# Fitting a minibinder to a CBS domain

How can a small protein cover exposed hydrocarbon while also satisfying the charges around it? This site poses that problem, because its helices and loops set leucines and aromatic rings beside arginines, lysine and glutamate. The target is a CBS domain protein from Eubacteriales, and the binder has 64 residues and two helices.

Target sequence: MNALFLLTSKSDVAYLYDHNDIRQGLARMRIHHYTAIPVITAAGDYVGCISEGDFLWALIDRKDELPDLTIRDLIRPDFNRAAHIDITMETLLERVKVQNFVPITDDRNKFIGIITRKDVICYFQQRYEKEAIEDTKPLAVG

Starting binder: GYGNLTRSEFSPVMTELFLEAYDIIVQIRKVSPDEGEKKKALEDRLDAVIDELVKVYKEYMANQ

Co-folded model of the target and the binder:
């Protein structure tokens, strides 16, 4: 079963541009209260994710060049790789075990949104509660 | 751990310290070569801000 019904659309997701400077990136993360945020190009291509820890390490290791750096300079390879729009629920469950969200891209690598661990958990919790209610029958006791 | 994606690890205090450090770095770049005392004062202030940020971050991570 395709899991795309859990998508939070790009229009409802905070993201950074790979060309943003470090000050701009941190300020935008602060507004949205995330530890990590998707990064895209101006054309909408998915680049990767950046965490607040990445900003800290840049300050510690690269402070002298920090005003010259962009968000792209901080991106770690293979951190939170995107999944395709045809992601199955099985694949999604494996991904959210280790990632708080999964970036979703189309065939052209355009970022279309995310699926969060929270929304996956809430979806199954609601199904569990609905099934528990339906299983209660007055006559089942007799 | 592995690119943690939870709610922000940067408290408002840590974010303000980072922005202060960033702005001090920019100020140091603008100091002329003959303003050595001003540059030293900014460098000392920068070191203090970074030390505090690292300390606060380590305490935050230890409490997770």
């Amino acid at each position: 079963m395709n899991a795309l019904f859990l998508l939070t659309s790009k229009s409802d997701v905070a993201y950074l541009y790979d060309h943003n400077d470090i000050r701009q990136g941190l300020a935008r993360m602060r507004i949205h209260h995330y530890t990590a945020i998707p990064v895209i190009t101006a054309a909408g291509d998915y680049v990767g994710c950046i965490s607040e820890g990445d900003f800290l390490w840049a300050l510690i290791d690269r402070k002298d060049e920090l005003p010259d750096l962009t968000i792209r300079d901080l991106i770690r390879p293979d951190f939170n790789r995107a999944a395709h729009i045809d992601i199955t629920m099985e694949t999604l469950l494996e991904r959210v075990k280790v990632q708080n969200f999964v970036p979703i891209t189309d065939d052209r690598n355009k970022f279309i949104g995310i699926i969060t661990r929270k929304d996956v958990i809430c979806y199954f919790q609601q199904r569990y509660e609905k099934e528990a209610i339906e299983d209660t029958k007055p006559l089942a006791v007799g | 751990g592995y690119g943690n994606l939870t709610r922000s690890e940067f408290s408002p205090v840590m974010t303000e310290l980072f922005l202060e450090a960033y702005d001090i770095i920019v100020q140091i770049r603008k100091v002329s070569p003959d303003e050595g005392e001003k540059k030293k004062a900014l460098e000392d202030r920068l070191d203090a801000v970074i030390d505090e940020l690292v300390k606060v971050y380590k305490e935050y991570m230890a409490n997770q």

Every structure and binding effect described here is predicted by computer rather than measured. Each variant carries replacements in the binder and is compared with the baseline, the best design up to that point.

## The first helix and the target's loops

What happens with Phe18Tyr/Arg29Asn? Predicted affinity falls sharply, and the model cannot place the binder reliably. Phe18 originally lies against target Ile22, Leu26, Phe55 and Leu59, while Arg29 touches target Pro67, hydrogen-bonds to the Asp64 backbone and forms a salt bridge with Asp68. Either burying a hydroxyl or removing that long, charged side chain could be costly.

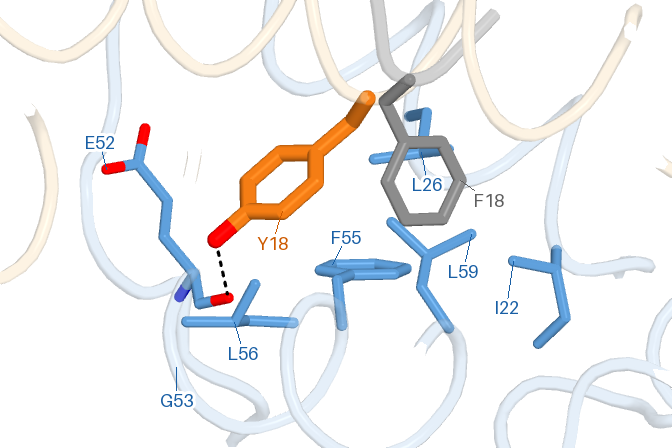
Phe18Tyr near target Ile22, Leu26, Phe55 and Leu59, with the old side chain gray, the new one orange and target residues blue. These views use one predicted model apiece and draw its polar contacts as dashes; the text counts only contacts that most of the models share.

How does Glu16Asp/Leu46Met fare? It underperforms in silico. The shorter acid keeps the salt bridge to target Arg30, and Met46 meets target Lys63 more fully than leucine does. However, the binder shifts, and its Ser8 loses target His33 and Glu52. New contacts from binder Arg7 and Ser11 apparently do not compensate.

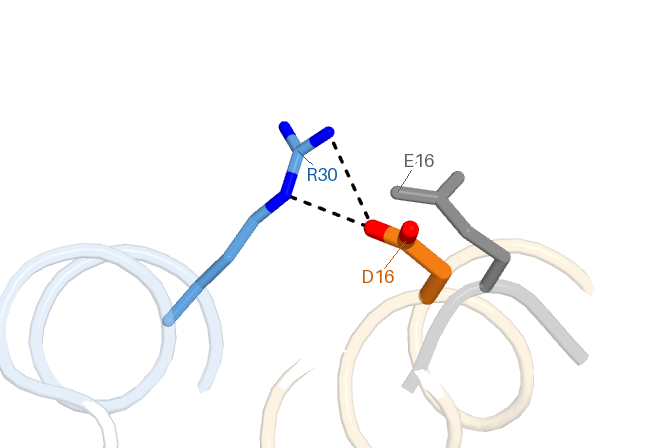
Glu16Asp beside target Arg30.

What about Arg7Thr/Arg29Glu? This variant scores below the baseline. Position 7 only grazes the target either way. Glu29 still touches target Pro67 but loses the links to Asp64 and Asp68, and an acid plausibly suits those acidic neighbours poorly. Binder Asp47 also loses its salt bridge to target Lys63.

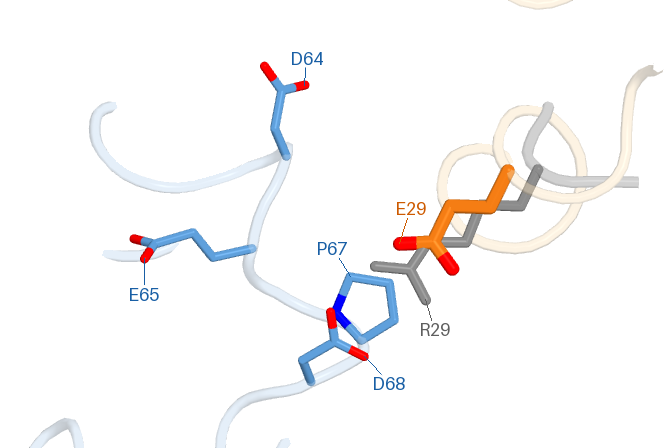
Arg29Glu near target Asp64, Pro67 and Asp68.

Does Ser8Pro/Val54Ile change the prediction? Hardly at all. Proline, which cannot donate a hydrogen bond, gives up serine's bonds to target His33 and Glu52 as the binder shifts. Ile54 rests on target Ile60, just as valine does. The Ser8 bonds therefore look dispensable here.

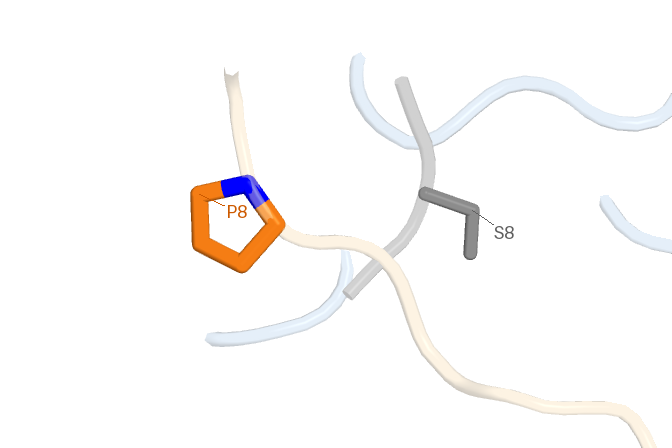
Ser8Pro, with the old binder laid onto the new pose and no target residue close enough to draw.

Where does Asn4Leu/Arg29Leu land? Far behind in the prediction, with no dependable binding arrangement. In the baseline, Asn4 in the binder's opening loop makes a backbone hydrogen bond to target Thr35. Leucine could keep such a bond in principle, but it cannot reproduce the polar bonds of Arg29. That makes position 29 the likelier cause, though it is not isolated.

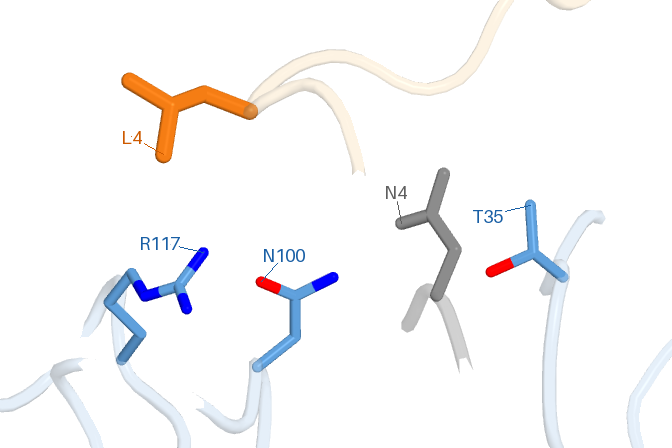
Asn4Leu near target Thr35, Asn100 and Arg117, with the variant laid onto the earlier design's pose.

## The hydrophobic patch and its rim

What follows from Phe18Leu/Ile50Thr? Predicted affinity increases, and this variant becomes the baseline. Leu18 keeps target Leu26 and Phe55 but releases Ile22 and Leu59, while Thr50 on the second helix only brushes Leu59. Binder Ser8 loses its contacts, but Met14, Leu19 and Tyr22 gain target Leu56, Arg30 and Ile22, respectively. The smaller side chains may let their neighbours settle closer, though neither replacement can be credited alone.

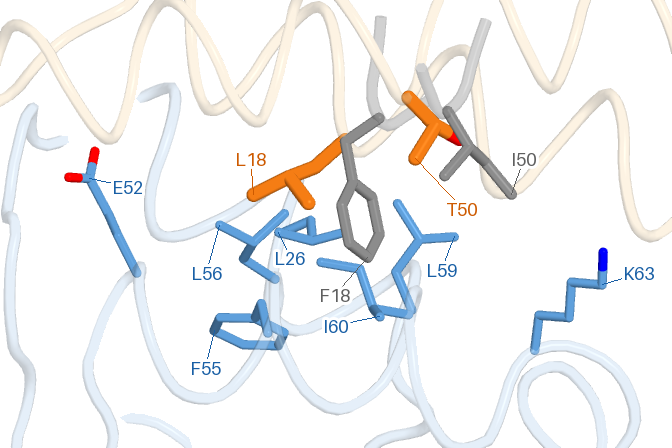
Phe18Leu/Ile50Thr among target Leu26, Phe55, Leu56, Leu59 and Ile60.

And Leu18Tyr/Leu19Phe? The prediction is essentially unchanged. Tyr18 spreads over target Ile22, Leu26, Phe55, Leu59 and Leu66 and hydrogen-bonds to the Phe55 backbone. Phe19 keeps target Arg23 and Leu26, trading Arg30 for Ala27. The binder shifts and loses the recent gains at Met14 and Tyr22, perhaps cancelling any benefit. Tyrosine can evidently fit at 18, which points toward Arg29Asn in the earlier Phe18Tyr variant.

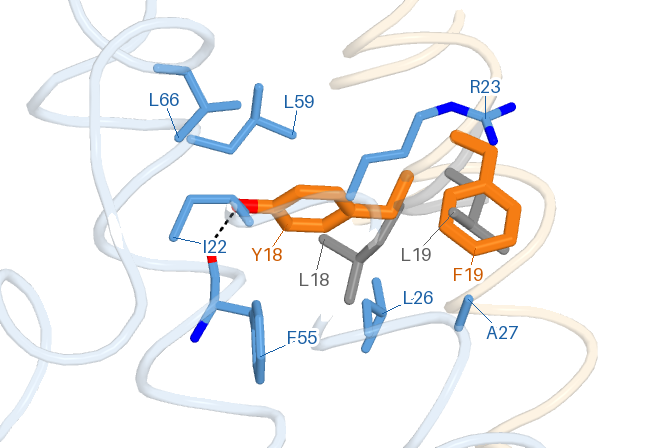
Leu18Tyr/Leu19Phe against target Arg23, Leu26, Ala27, Phe55 and Leu59.

What does the model make of Arg7Tyr/Tyr22Trp? It rates this variant much less likely to bind. Arg7 now lies against target Tyr34, whereas Tyr7 finds no lasting partner. Trp22 keeps target Ile22, Arg23 and Leu66 but loses Pro67. The larger ring may fit awkwardly, yet these modest losses do not fully explain the drop.

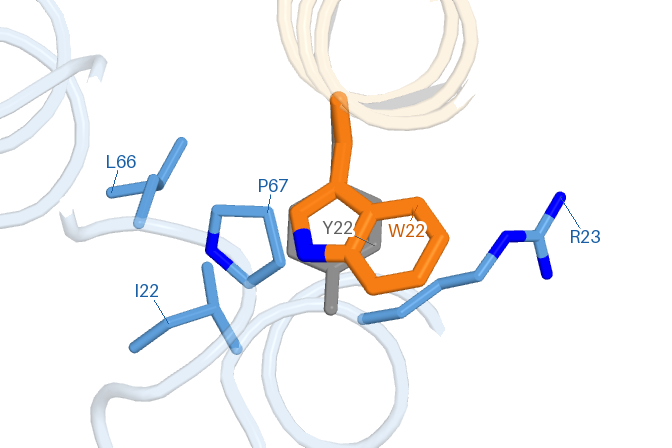
Tyr22Trp beside target Ile22, Arg23, Leu66 and Pro67.

How does Arg7Ala/Arg29Gln compare? It scores below the baseline. Ala7 loses target Tyr34. Gln29 preserves the contact with target Pro67 and the hydrogen bond to the Asp64 backbone, but being neutral, it cannot form the Asp68 salt bridge. Positive charge at 29 may matter, although the loss at 7 could contribute.

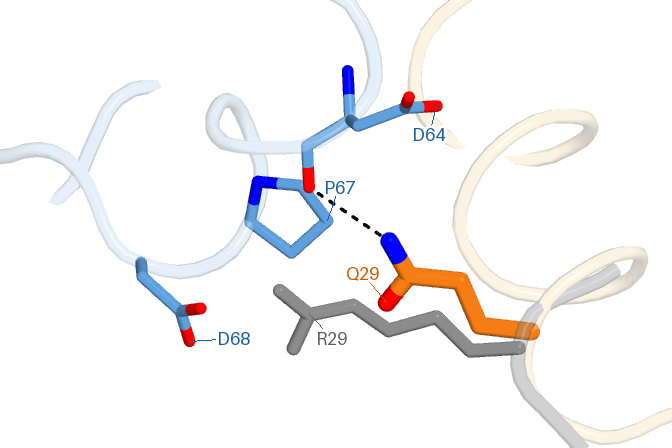
Arg29Gln near target Asp64, Pro67 and Asp68.

What comes of Leu19Thr/Leu53Ala? The pair outperforms the baseline in silico and takes its place. Thr19 retains only target Arg23, giving up Leu26 and Arg30, and Ala53 has just a light touch on target Leu56, which binder Met14 also releases. Meanwhile, binder Tyr2 reaches target Val13, Pro12 meets His33, and Ser11 bonds to the Tyr34 backbone. Less bulk may help the start of the first helix seat itself.

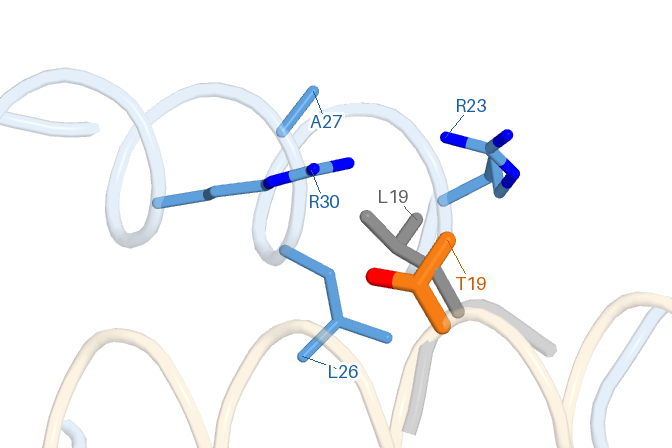
Leu19Thr near target Arg23, Leu26, Ala27 and Arg30.

Does Arg7Gln/Thr15Gln make a difference? The variant scores level with the baseline. Gln7 keeps target His33 and adds Tyr34 and a hydrogen bond to the His32 backbone. Gln15 stays against target Met29 and Arg30 and hydrogen-bonds to Glu52, which threonine here only touches. These amides seem to suit the polar rim, but binder Tyr2 and Thr50 lose target Val13 and Ile60, possibly offsetting the gains.

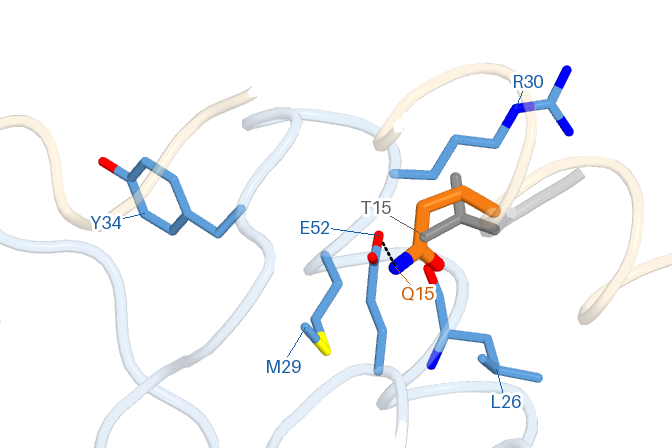
Thr15Gln among target Met29, Arg30, Tyr34 and Glu52.

What is the effect of Ala21Leu/Asp23Asn? The variant comes out ahead in the prediction and becomes the baseline. Leu21 puts a larger hydrophobic group on target Leu59, while Asn23 gives up the salt bridge to target Arg23. The binder shifts, bringing Met14 onto target Leu56, Leu18 onto Glu52 and Tyr22 onto Leu59, as Tyr2, Leu5 and Pro12 lose contacts. Better coverage of the hydrophobic patch is a plausible explanation.

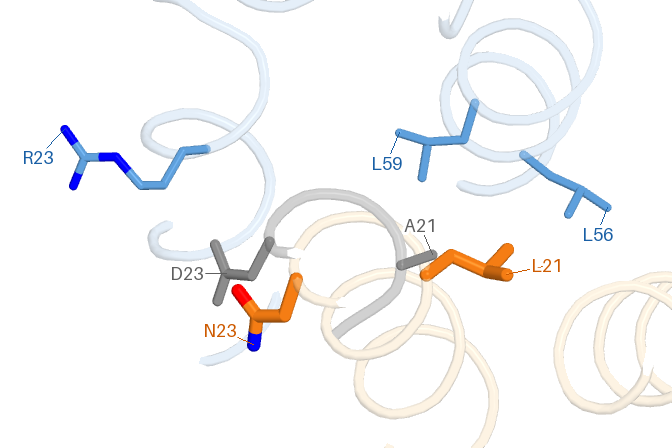
Ala21Leu/Asp23Asn with target Arg23, Leu56 and Leu59.

What happens with Thr15Ile/Leu21Ala? Predicted affinity decreases steeply. In this baseline, Thr15 touches target Met29 and Arg30 and hydrogen-bonds to Glu52. Isoleucine loses Met29 and presses plain hydrocarbon against that acid. Ala21 scarcely reaches target Leu59, and binder Met14 leaves target Leu56. A polar anchor and hydrophobic cover disappear together, so either could be responsible.

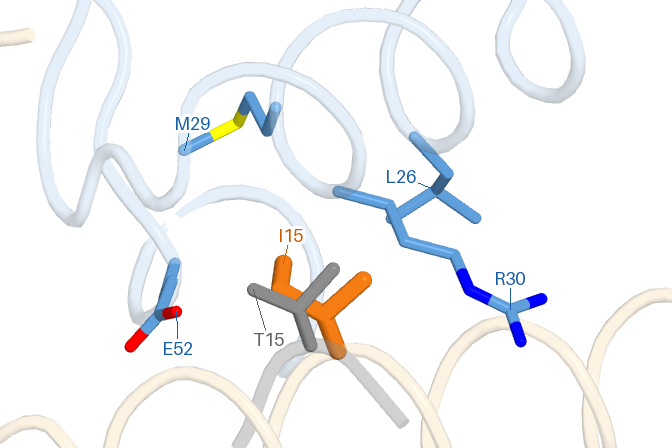
Thr15Ile near target Leu26, Met29, Arg30 and Glu52.

## Across the face of both helices

How does Asn23Asp/Val54Thr perform? About as well as the baseline in silico. Asp23 restores the salt bridge to target Arg23. Val54 now rests on target Trp57, whereas the more polar threonine only skims Leu56, Trp57 and Ile60. Binder Thr15 also loses target Met29. The effects may cancel, or each may be small.

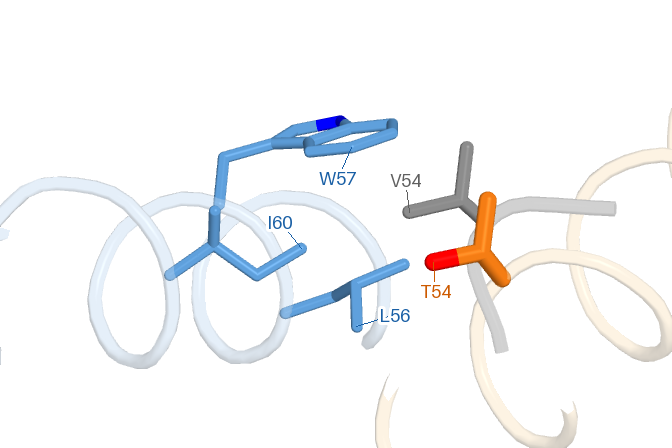
Val54Thr beside target Leu56, Trp57 and Ile60.

What if the pair is Glu16Asp/Val54Thr? Predicted affinity holds steady. Thr54 again sits loosely on the target, and Asp16 preserves the salt bridge to target Arg30. Either acid seems acceptable at 16, so the earlier setback with Glu16Asp may reflect Leu46Met or the different baseline.

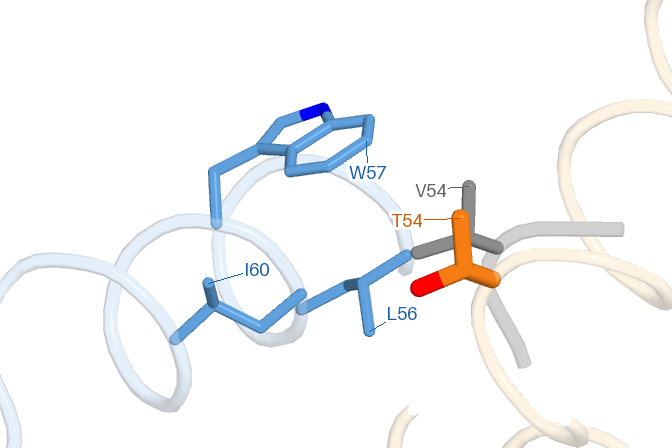
Val54Thr, from the Glu16Asp variant, near target Leu56, Trp57 and Ile60.

Where does Phe10Ile/Glu16Gln stand? It is less likely to bind, by the model. Phe10 lies on target Thr35 in the baseline, and the smaller isoleucine makes no consistent contact. Gln16 has glutamate's length without its charge and lets go of target Arg30. Since aspartate is tolerated there, charge probably matters more than length, though losing the ring may also hurt.

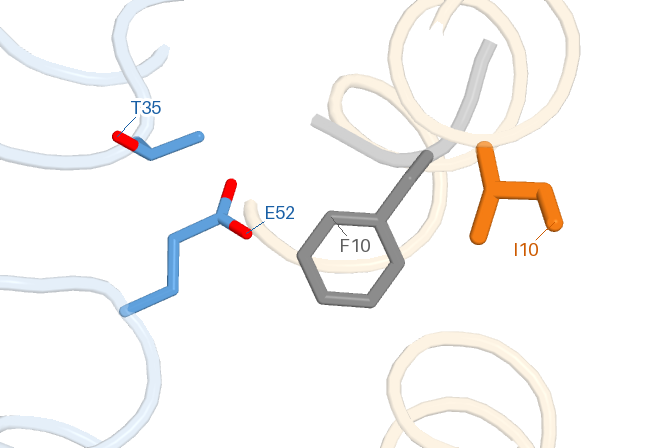
Phe10Ile near target Thr35 and Glu52.

What does Thr19Leu/Leu21Ala do? It leaves the prediction about where it was. Leu19 lies against target Arg23 and Leu26, where threonine now makes only glancing contacts. Ala21 still meets target Leu59, but binder Leu18 and Tyr22 withdraw from it. Leu19 may compensate for that thinner cover. Alanine at 21 is thus tolerable in this setting, which casts suspicion on Thr15Ile in the earlier steep decline.

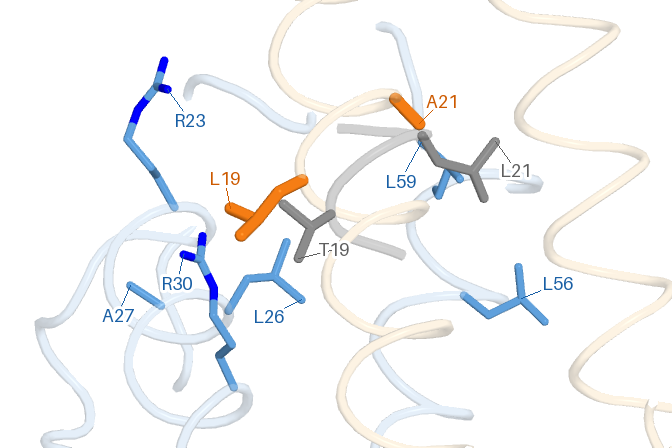
Thr19Leu/Leu21Ala with target Arg23, Leu26, Leu56 and Leu59.

## What this target wants

The best design carries Phe18Leu/Leu19Thr/Ala21Leu/Asp23Asn/Ile50Thr/Leu53Ala. It scores far above the starting binder, and its interface is predicted with confidence.

Final binder: GYGNLTRSEFSPVMTELLTELYNIIVQIRKVSPDEGEKKKALEDRLDAVTDEAVKVYKEYMANQ

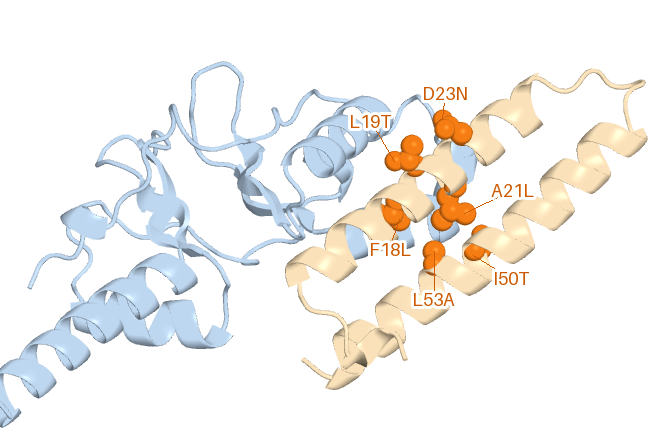
The final complex, with the target pale blue, the binder pale orange and side chains that differ from the start shown as orange spheres.

The predictions favor a hydrophobic stripe along the binder's first helix. Met14, Leu18, Leu21, Tyr22 and Ile25 together cover target Ile22, Leu26, Phe55, Leu56, Leu59 and Leu66. On the second helix, Thr50 meets target Ile60, while Val54 and Tyr57 meet Trp57. Smaller side chains at binder positions 18, 19, 50 and 53 accompany predicted gains, suggesting that fit matters more than bulk.

Around this patch, the model favors binder Ser11 and a hydrogen-bond donor at 15 facing target Glu52, an acid at 16 facing Arg30, and Phe10 against Thr35. It also favors keeping binder Arg29, which ends up bonded to the target's Leu66 backbone. The salt bridge from binder position 23 appears optional.

The changes to avoid, as predicted, are replacing Arg29, putting isoleucine at 15, neutralizing 16, and introducing tyrosine at 7 with tryptophan at 22. Each warning is an inference from replacements made in pairs.